User: How does a nanobody grip a surface where lysines, arginines and a glutamate lie among leucines, across both helix and strand? The target is a DUF3303 domain-containing protein from a Deltaproteobacteria bacterium.

Target: MLFHIQATHSYETCLANDPEKKKILRDALKSAEQKGVKIHNLVSSRPAHTLWMIVEAETFEAIDEMFEPIRAMTDAVINPVMALPAS

Starting nanobody: QVQLQESGGGLVQAGGSLRLSCAASGTIDDVLRTGWYRQAPGKERELVASITDYGITEYADSVKGRFTISRDNAKNTVYLQMNSLKPEDTAVYYCAVLLLFEGPYFSVKTYWGQGTQVTVSS

A model of the two together, with the target as the first chain:
């Protein structure tokens, strides 16, 4: 199943100025496939304090496990999605 | 900043073996996944095998049990061992790397090699 993830953080959890929080997020992203989450794309906006991901996973539980180390750092919106034909 | 150099392609008889190499150079600190893809004439490019930084592998059903992907972290090189080759394996093989960038904020980007021809004669 394909999922779209929007993860937003507050100024108090801002990653740009916190090397420890950036390391926690980097490690979660690098280990995602161990938890059954394949990352297809990831982009971010500094002004929006937001990451967007397209991921593939068999279950929602896999995504929940991936997010466990970063749960206190982000508010995530996770939707199942479908790929459409390119125009 | 990342350059991929594929090698090891060539002509081989059916039932033979080849080993492809993908050497990465440049800024390569955070590789999420390295993969081999192939494209035969008139067909879409397809995933053959991939390996993550943690050693998690994925294989296309058509190559499972015949191909093995492996990684040498010291050399930043990924290998594809292709055994029991069939004429249907004839294609241009591409190395691709999914890289995590840690600029002001995270992003990912895929880098592709130029491809290496594999030809399996019957």
């Amino acid at each position: 199943m394909l999922f779209h993830i929007q993860a937003t953080h507050s100024y108090e959890t801002c990653l740009a100025n916190d090397p420890e929080k950036k390391k926690i997020l980097r490690d979660a992203l690098k280990s995602a496939e161990q938890k059954g989450v394949k990352i297809h794309n990831l982009v971010s906006s500094r002004p929006a304090h937001t990451l967007w991901m397209i991921v593939e996973a068999e279950t929602f539980e896999a995504i929940d496990e991936m997010f466990e180390p970063i749960r206190a750092m982000t508010d995530a919106v996770i939707n199942p999605v479908m790929a459409l034909p390119a125009s | 900043q990342v350059q991929l150099q594929e090698s090891g392609g060539g002509l081989v008889q059916a039932g033979g073996s080849l080993r492809l190499s993908c050497a990465a150079s440049g800024t390569i600190d955070d590789v999420l996944r390295t993969g081999w893809y192939r494209q035969a004439p008139g067909k879409e490019r397809e995933l053959v095998a991939s390996i993550t930084d943690y050693g998690i592998t994925e294989y296309a059903d058509s190559v499972k049990g015949r191909f093995t992907i492996s990684r040498d972290n010291a050399k930043n090189t990924v290998y594809l061992q292709m055994n029991s080759l069939k004429p249907e394996d004839t294609a241009v093989y591409y190395c691709a790397v999914l890289l995590l960038f840690e600029g002001p904020y995270f992003s990912v980007k895929t880098y592709w090699g130029q491809g290496t021809q594999v030809t399996v004669s019957s």

Expert: It has to accommodate charges, greasy side chains and backbone polar groups together. All structures and binding effects here are computed, not measured. Numbering is sequential along each chain, not an antibody scheme, and mutations are always in the binder.

User: Binder Asp30 forms a salt bridge with target Lys30, Tyr105 rests on target Ser44 and Arg46, and Val108 pairs backbones with target Leu42. Is D30N/Y105G/V108T harmful or helpful?

Expert: Helpful, by prediction, and it becomes the current lead. Asn30 hydrogen-bonds to Lys30, while Gly105 only grazes Ser44. Thr108 keeps the pairing and adds a hydrogen bond to Leu42's backbone, which may explain the gain, though no mutation is isolated.

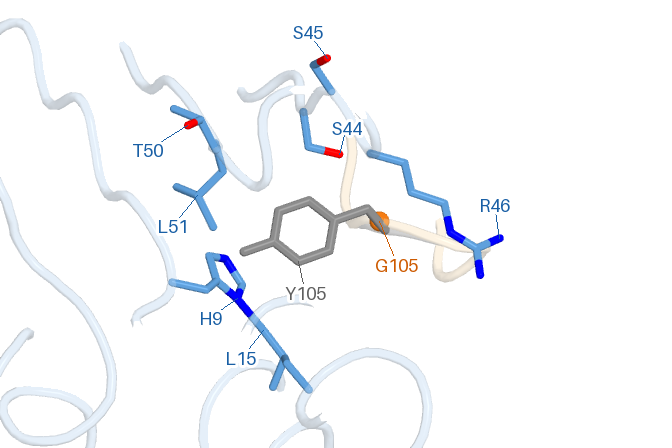
Y105G near target Ser44 and Arg46, with the old side chain gray, the new orange and target residues blue. The close-ups each come from a single predicted structure, whose polar contacts are dashed; a bond that most other predictions lack is treated as absent in the text.

User: Leu98 brushes target Ile39 and His40, Glu102 bridges to target Arg26, and Ser107 skims target Leu42 and Val43. Would L98E/E102F/S107V mature affinity?

Expert: No, predicted affinity erodes sharply, and no reliable pose emerges. Losing an acid beside a basic helix is one possible cause.

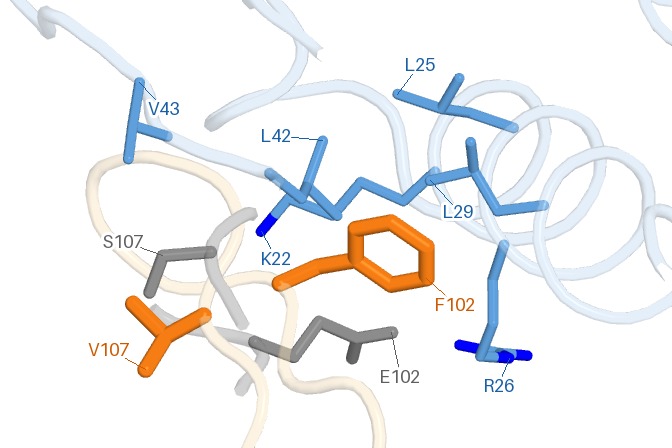
E102F and S107V with target Lys22, Arg26, Leu42 and Val43.

User: Glu58 pairs with target Lys38, Leu98 brushes the strand, and Phe106 lies against target Lys22, Leu25, Arg26 and Leu29. Would E58F/L98I/F106L bind weaker than the current lead, or stronger?

Expert: Much weaker, the model suggests, with no dependable placement. Removing both a salt bridge and a well-packed ring may be too much.

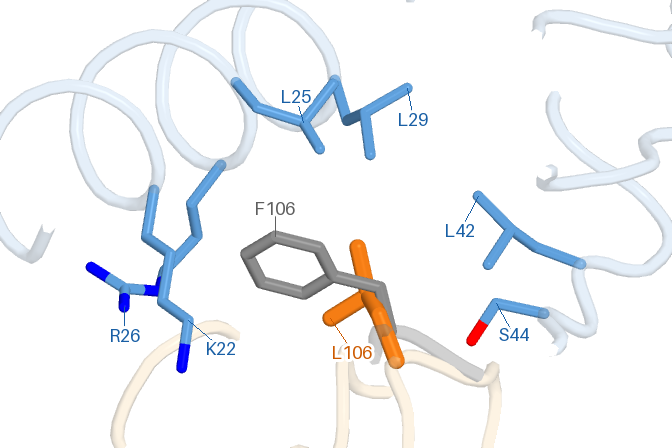
F106L with target Lys22, Leu25, Arg26 and Leu29.

User: Pro104 leans on target Arg46. What happens to binding if it changes along with Leu98 and Phe106, in L98H/P104L/F106L?

Expert: Modelled binding deteriorates. His98 hydrogen-bonds to the backbone of target Ile39 and His40, but Leu104 hardly reaches Arg46. Leu106 keeps its backbone bonds to target Ser44 yet trades the helix for target Leu42, suggesting that leucine is too small here.

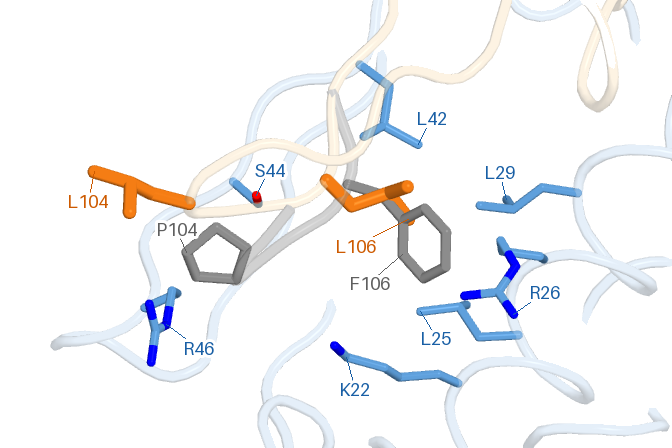
F106L and P104L with target Leu25, Leu29, Leu42 and Arg46.

User: Leu100 sits against target Leu29, Pro104 against Arg46, and Gly105 near Ser44. Would L100K/P104W/G105T disrupt binding?

Expert: Yes, severe disruption is predicted, without a trustworthy pose. Lysine plausibly suits neither Leu29 nor the positive charges around it, though the other mutations could also reshape CDR3.

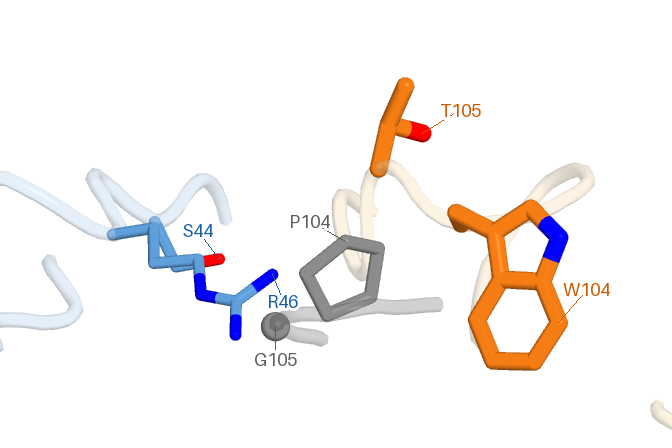
P104W and G105T overlaid on the earlier pose, beside target Ser44 and Arg46.

User: Back to Glu58 at target Lys38, Gly105 at Ser44 and Phe106 on the helix: is E58D/G105N/F106G harmful or helpful?

Expert: Very harmful, as modelled, and the pose shifts. Asp58 still pairs with Lys38, and both new loop residues hydrogen-bond to Ser44 through their backbones. The ring's packing is gone, and those bonds apparently cannot replace it.

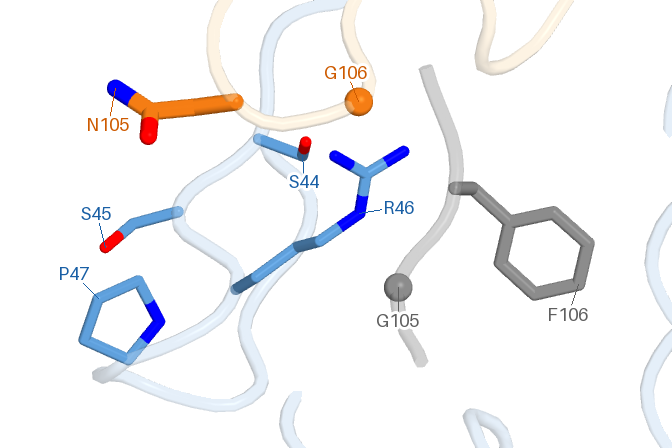
F106G and G105N near target Ser44 and Arg46, with the old binder overlaid on the new pose.

User: Asn30 hydrogen-bonds to target Lys30, Ile56 grazes target Glu33, and Gly103's backbone bonds to target Lys22. Would N30Y/I56N/G103L count as affinity maturation?

Expert: No, computed affinity stays flat. Tyr30 rests against Lys30, while Asn56 and Leu103 make only glancing contact. Packing may substitute for the hydrogen bond at position 30.

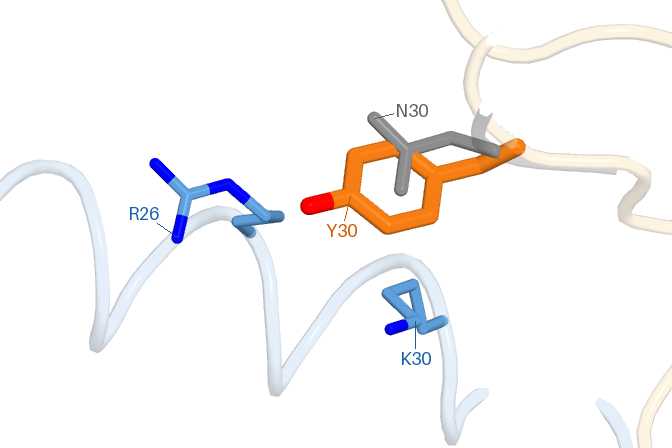
N30Y with target Arg26 and Lys30.

User: Asn30 and Leu32 both meet target Lys30, and Tyr54 covers target Ser31 and Gln34. Would N30I/L32T/Y54M bind weaker or stronger?

Expert: Far weaker, by prediction. Ile30 contacts target Arg26 and Lys30, Met54 retains only Gln34, and Thr32 has no stable partner. Losing leucine's cover over the hydrocarbon stem of Lys30 may be the main cost.

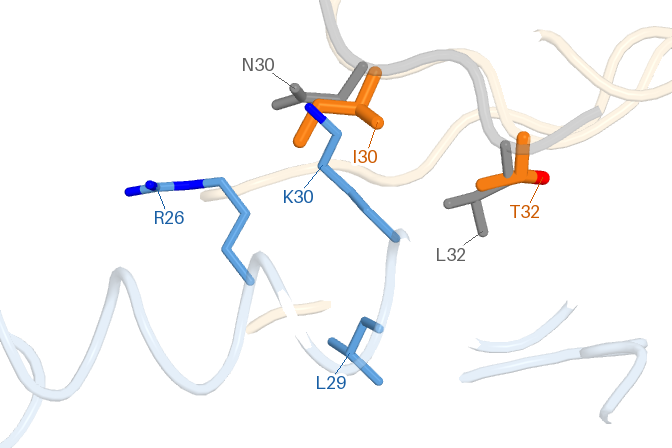
N30I and L32T with target Arg26, Leu29 and Lys30.

User: Ile56 lightly touches target Glu33, Leu100 meets Leu29, and Ser107 skims the strand. What happens with I56P/L100I/S107N?

Expert: Predicted binding deteriorates badly. Ile100 still meets Leu29 and Asn107 gains hydrogen bonds to target Ser44, while Pro56 loses contact and binder Asn30 releases Lys30. These contacts hardly explain so large a drop.

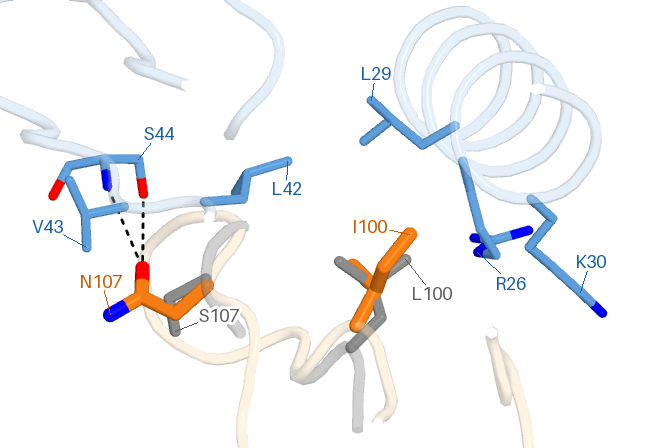
L100I and S107N with target Leu29, Leu42, Val43 and Ser44.

User: Gly103 offers target Lys22 only its backbone. Would G103E alone disrupt binding?

Expert: No, it enhances modelled binding and becomes the current lead. Glu103 forms a salt bridge with Lys22. Binder Leu100 also reaches target Arg26 and Phe106 reaches target Leu15, while Pro104 leaves Arg46, so the benefit may combine charge pairing with a resettled loop.

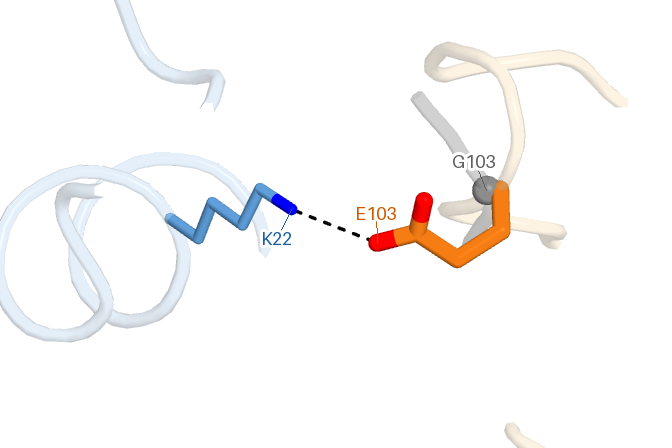
G103E with target Lys22.

User: Tyr54 now spreads over target Lys30, Ser31 and Gln34. Is Y54G harmful or helpful?

Expert: Neither, according to the prediction. Gly54 scarcely touches Gln34, so the ring seems to contribute little despite its broad contact.

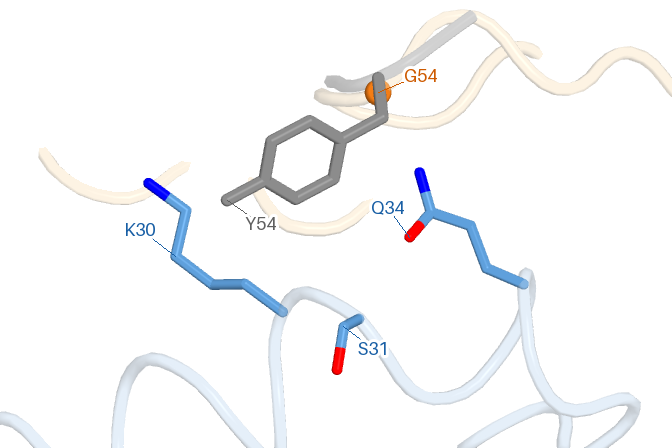
Y54G with target Lys30, Ser31 and Gln34.

User: Binder Arg33 bridges to target Glu33 and bonds to Ile39's backbone, Asp53 pairs with target Lys30, and Thr108 hydrogen-bonds to target Asn41 and Leu42. Would R33K/D53P/T108E mature affinity?

Expert: No, expected affinity falls steeply, and no convincing pose appears. Several polar anchors change at once, so the blame cannot be assigned.

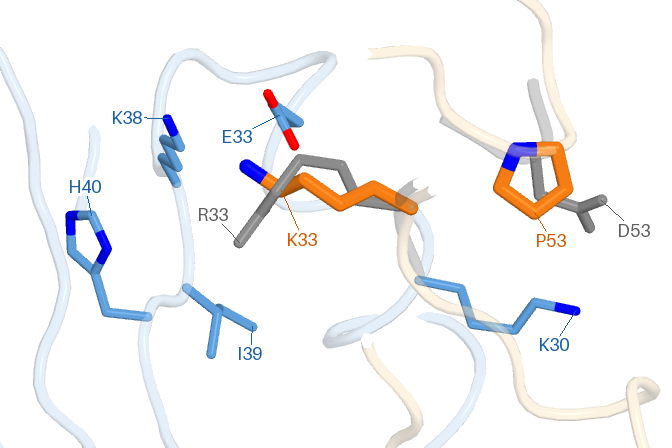
R33K and D53P overlaid on the earlier pose, near target Lys30, Glu33 and Ile39.

User: Thr52 rests against target Glu33. Would T52S bind weaker or stronger?

Expert: Probably neither; the predictions are roughly equal. Ser52 keeps the contact, so threonine's methyl group looks dispensable.

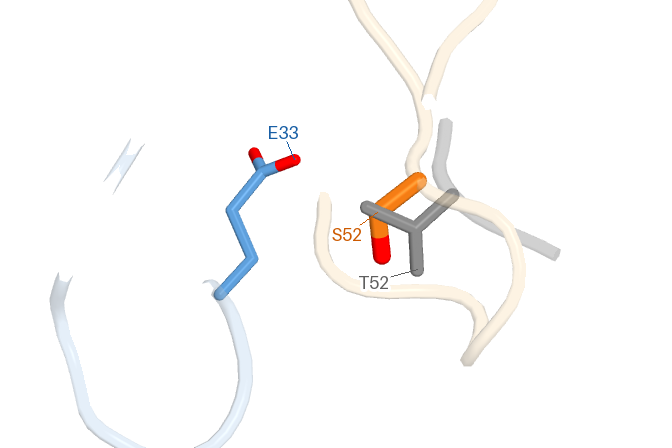
T52S with target Glu33.

User: Tyr54 and Ile56 both touch target Gln34, and Glu103 pairs with target Lys22. What happens with Y54Q/I56M/E103A?

Expert: Computed binding stays level. Gln54 hydrogen-bonds to Gln34, Met56 lies against it, and binder Pro104 regains target Arg46. Ala103 has no lasting contact, so either these gains compensate or the salt bridge matters less than it seemed.

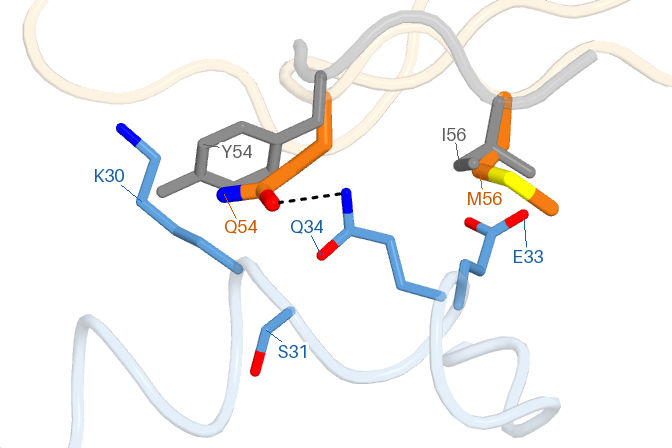
Y54Q and I56M with target Lys30, Ser31, Glu33 and Gln34.

User: Binder Arg33 and Thr52 meet target Glu33, while Thr108 bonds to the strand. Would R33Q/T52R/T108I disrupt binding?

Expert: Yes, heavily, in the model. Gln33 nearly loses contact. Arg52 takes over the bridge to Glu33 but sits near the like charge of target Lys38. Ile108 keeps backbone pairing without threonine's other hydrogen bonds. Relocated charge and extra packing seem poor substitutes for the original polar network.

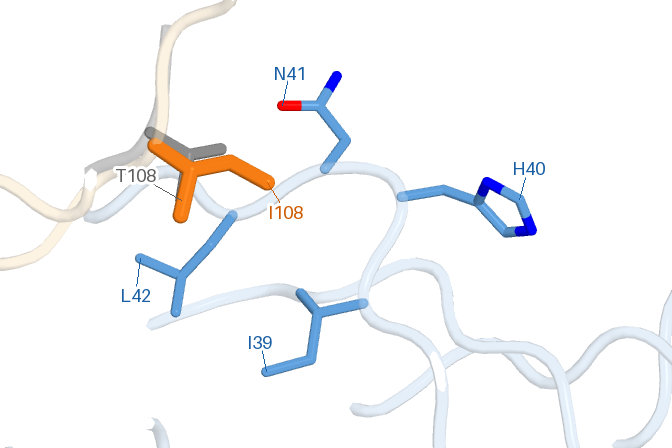
T108I with target Ile39, Asn41 and Leu42.

User: Ile56 touches target Gln34, Gly105 grazes target Ser44 and Arg46, and Phe106 nestles against the helix. Is I56V/G105Y/F106W harmful or helpful?

Expert: Helpful, the prediction says, making it the current lead. Val56 contacts target Glu33 and Gln34, and the restored Tyr105 rests on Arg46. Trp106 keeps the helix contacts and Ser44 bonds, and reaches target Leu51 in place of Leu15. A larger ring may fill the space better, though its share is not isolated.

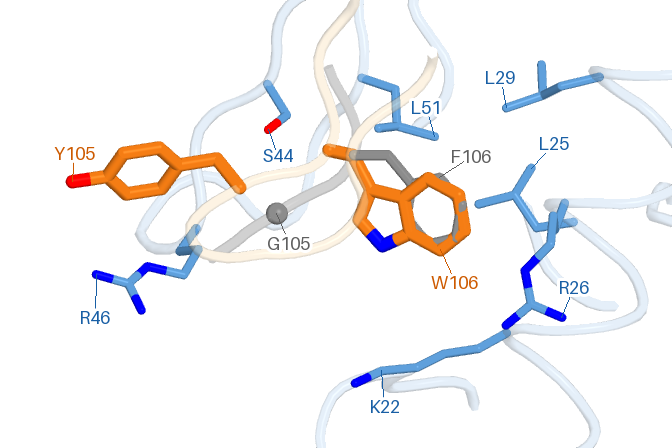
F106W and G105Y with target Leu25, Leu29, Arg46 and Leu51.

User: Leu32 covers target Lys30, Glu58 pairs with target Lys38, and Leu100 touches target Arg26 and Leu29. Would L32V/E58Q/L100E mature affinity?

Expert: No, predicted affinity collapses, leaving the pose uncertain. Likely costs include reduced packing, a lost salt bridge and a charge pressed against Leu29.

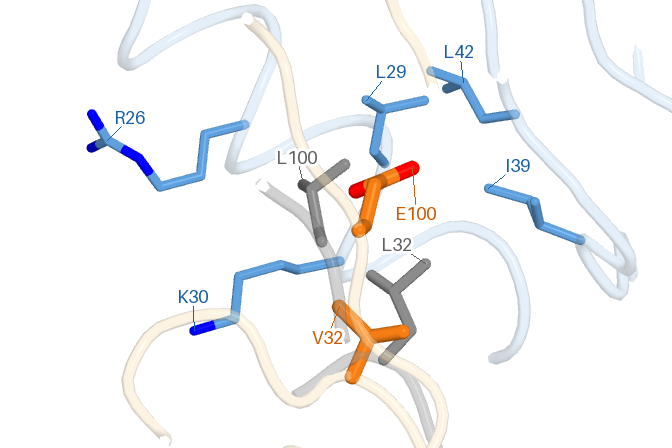
L100E and L32V overlaid on the earlier pose, near target Arg26, Leu29 and Lys30.

User: Thr52 meets target Glu33, while Ser107 and Thr108 run beside target Leu42. Would T52R/S107V/T108Y bind weaker or stronger?

Expert: Much weaker, the model indicates, with no credible pose. Bulkier side chains may crowd these positions, and tyrosine is unlikely to reproduce threonine's close hydrogen bonds.

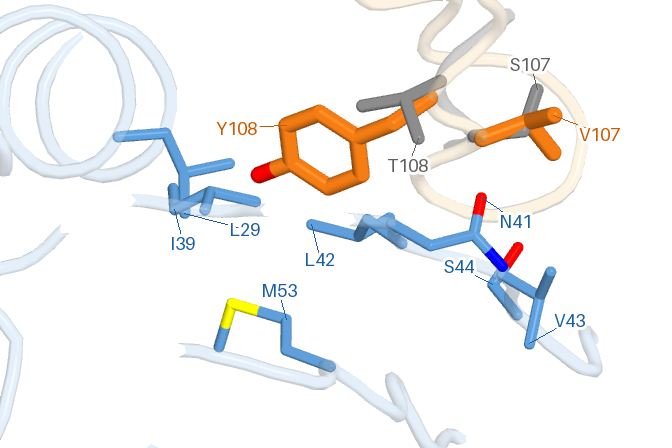
T108Y and S107V overlaid on the earlier pose, beside target Asn41, Leu42 and Val43.

User: Tyr54 lies over target Lys30, Ser31 and Gln34, Leu100 against Arg26 and Leu29, and Glu103 at Lys22. What happens with Y54F/L100F/E103P?

Expert: Modelled binding deteriorates greatly, and no placement is secure. Since position 54 tolerates even glycine, crowding at 100 or proline's constraint at 103 seems the likelier cause.

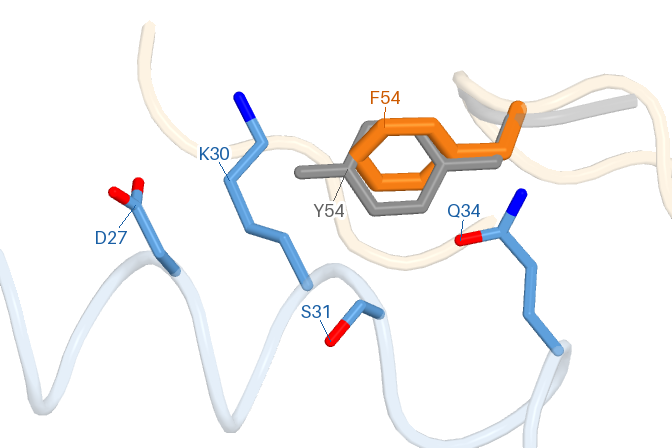
Y54F with target Lys30, Ser31 and Gln34.

User: Which design comes out best overall?

Expert: The I56V/G105Y/F106W variant, which differs from the start by D30N/I56V/G103E/F106W/V108T. It is predicted to bind far better than the starting nanobody, with moderate confidence in the interface.

Final nanobody: QVQLQESGGGLVQAGGSLRLSCAASGTIDNVLRTGWYRQAPGKERELVASITDYGVTEYADSVKGRFTISRDNAKNTVYLQMNSLKPEDTAVYYCAVLLLFEEPYWSTKTYWGQGTQVTVSS

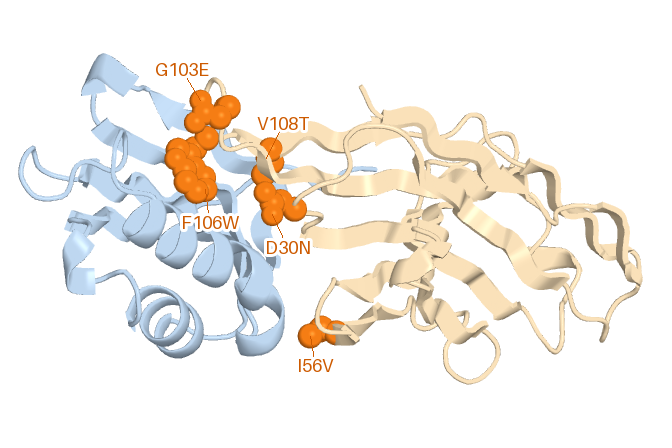
The final complex, with the target pale blue, the binder pale orange and side chains differing from the start as orange spheres.

User: What does this target want from a binder?

Expert: The predictions favor a CDR3 that holds helix and strand together. That means a large aromatic at 106 against target Leu25, Leu29 and Leu51, backbone bonds to target Ser44 and Leu42, and a small hydroxyl-bearing threonine at 108. Leucines at 100 and 32 cover target Leu29 and Lys30.

Around that core they favor complementary charges: binder Glu102 for target Arg26, Glu103 for Lys22, Asp53 for Lys30, Glu58 for Lys38, and Arg33 for Glu33. Position 54 is permissive, 52 accepts serine, and 30 and 56 allow some variety.

They disfavor shrinking 106 or 32, replacing Leu100, Thr108 or Arg33, and enlarging Ser107 or Thr52. Those warnings all come from combined mutations, so each is an inference about its position.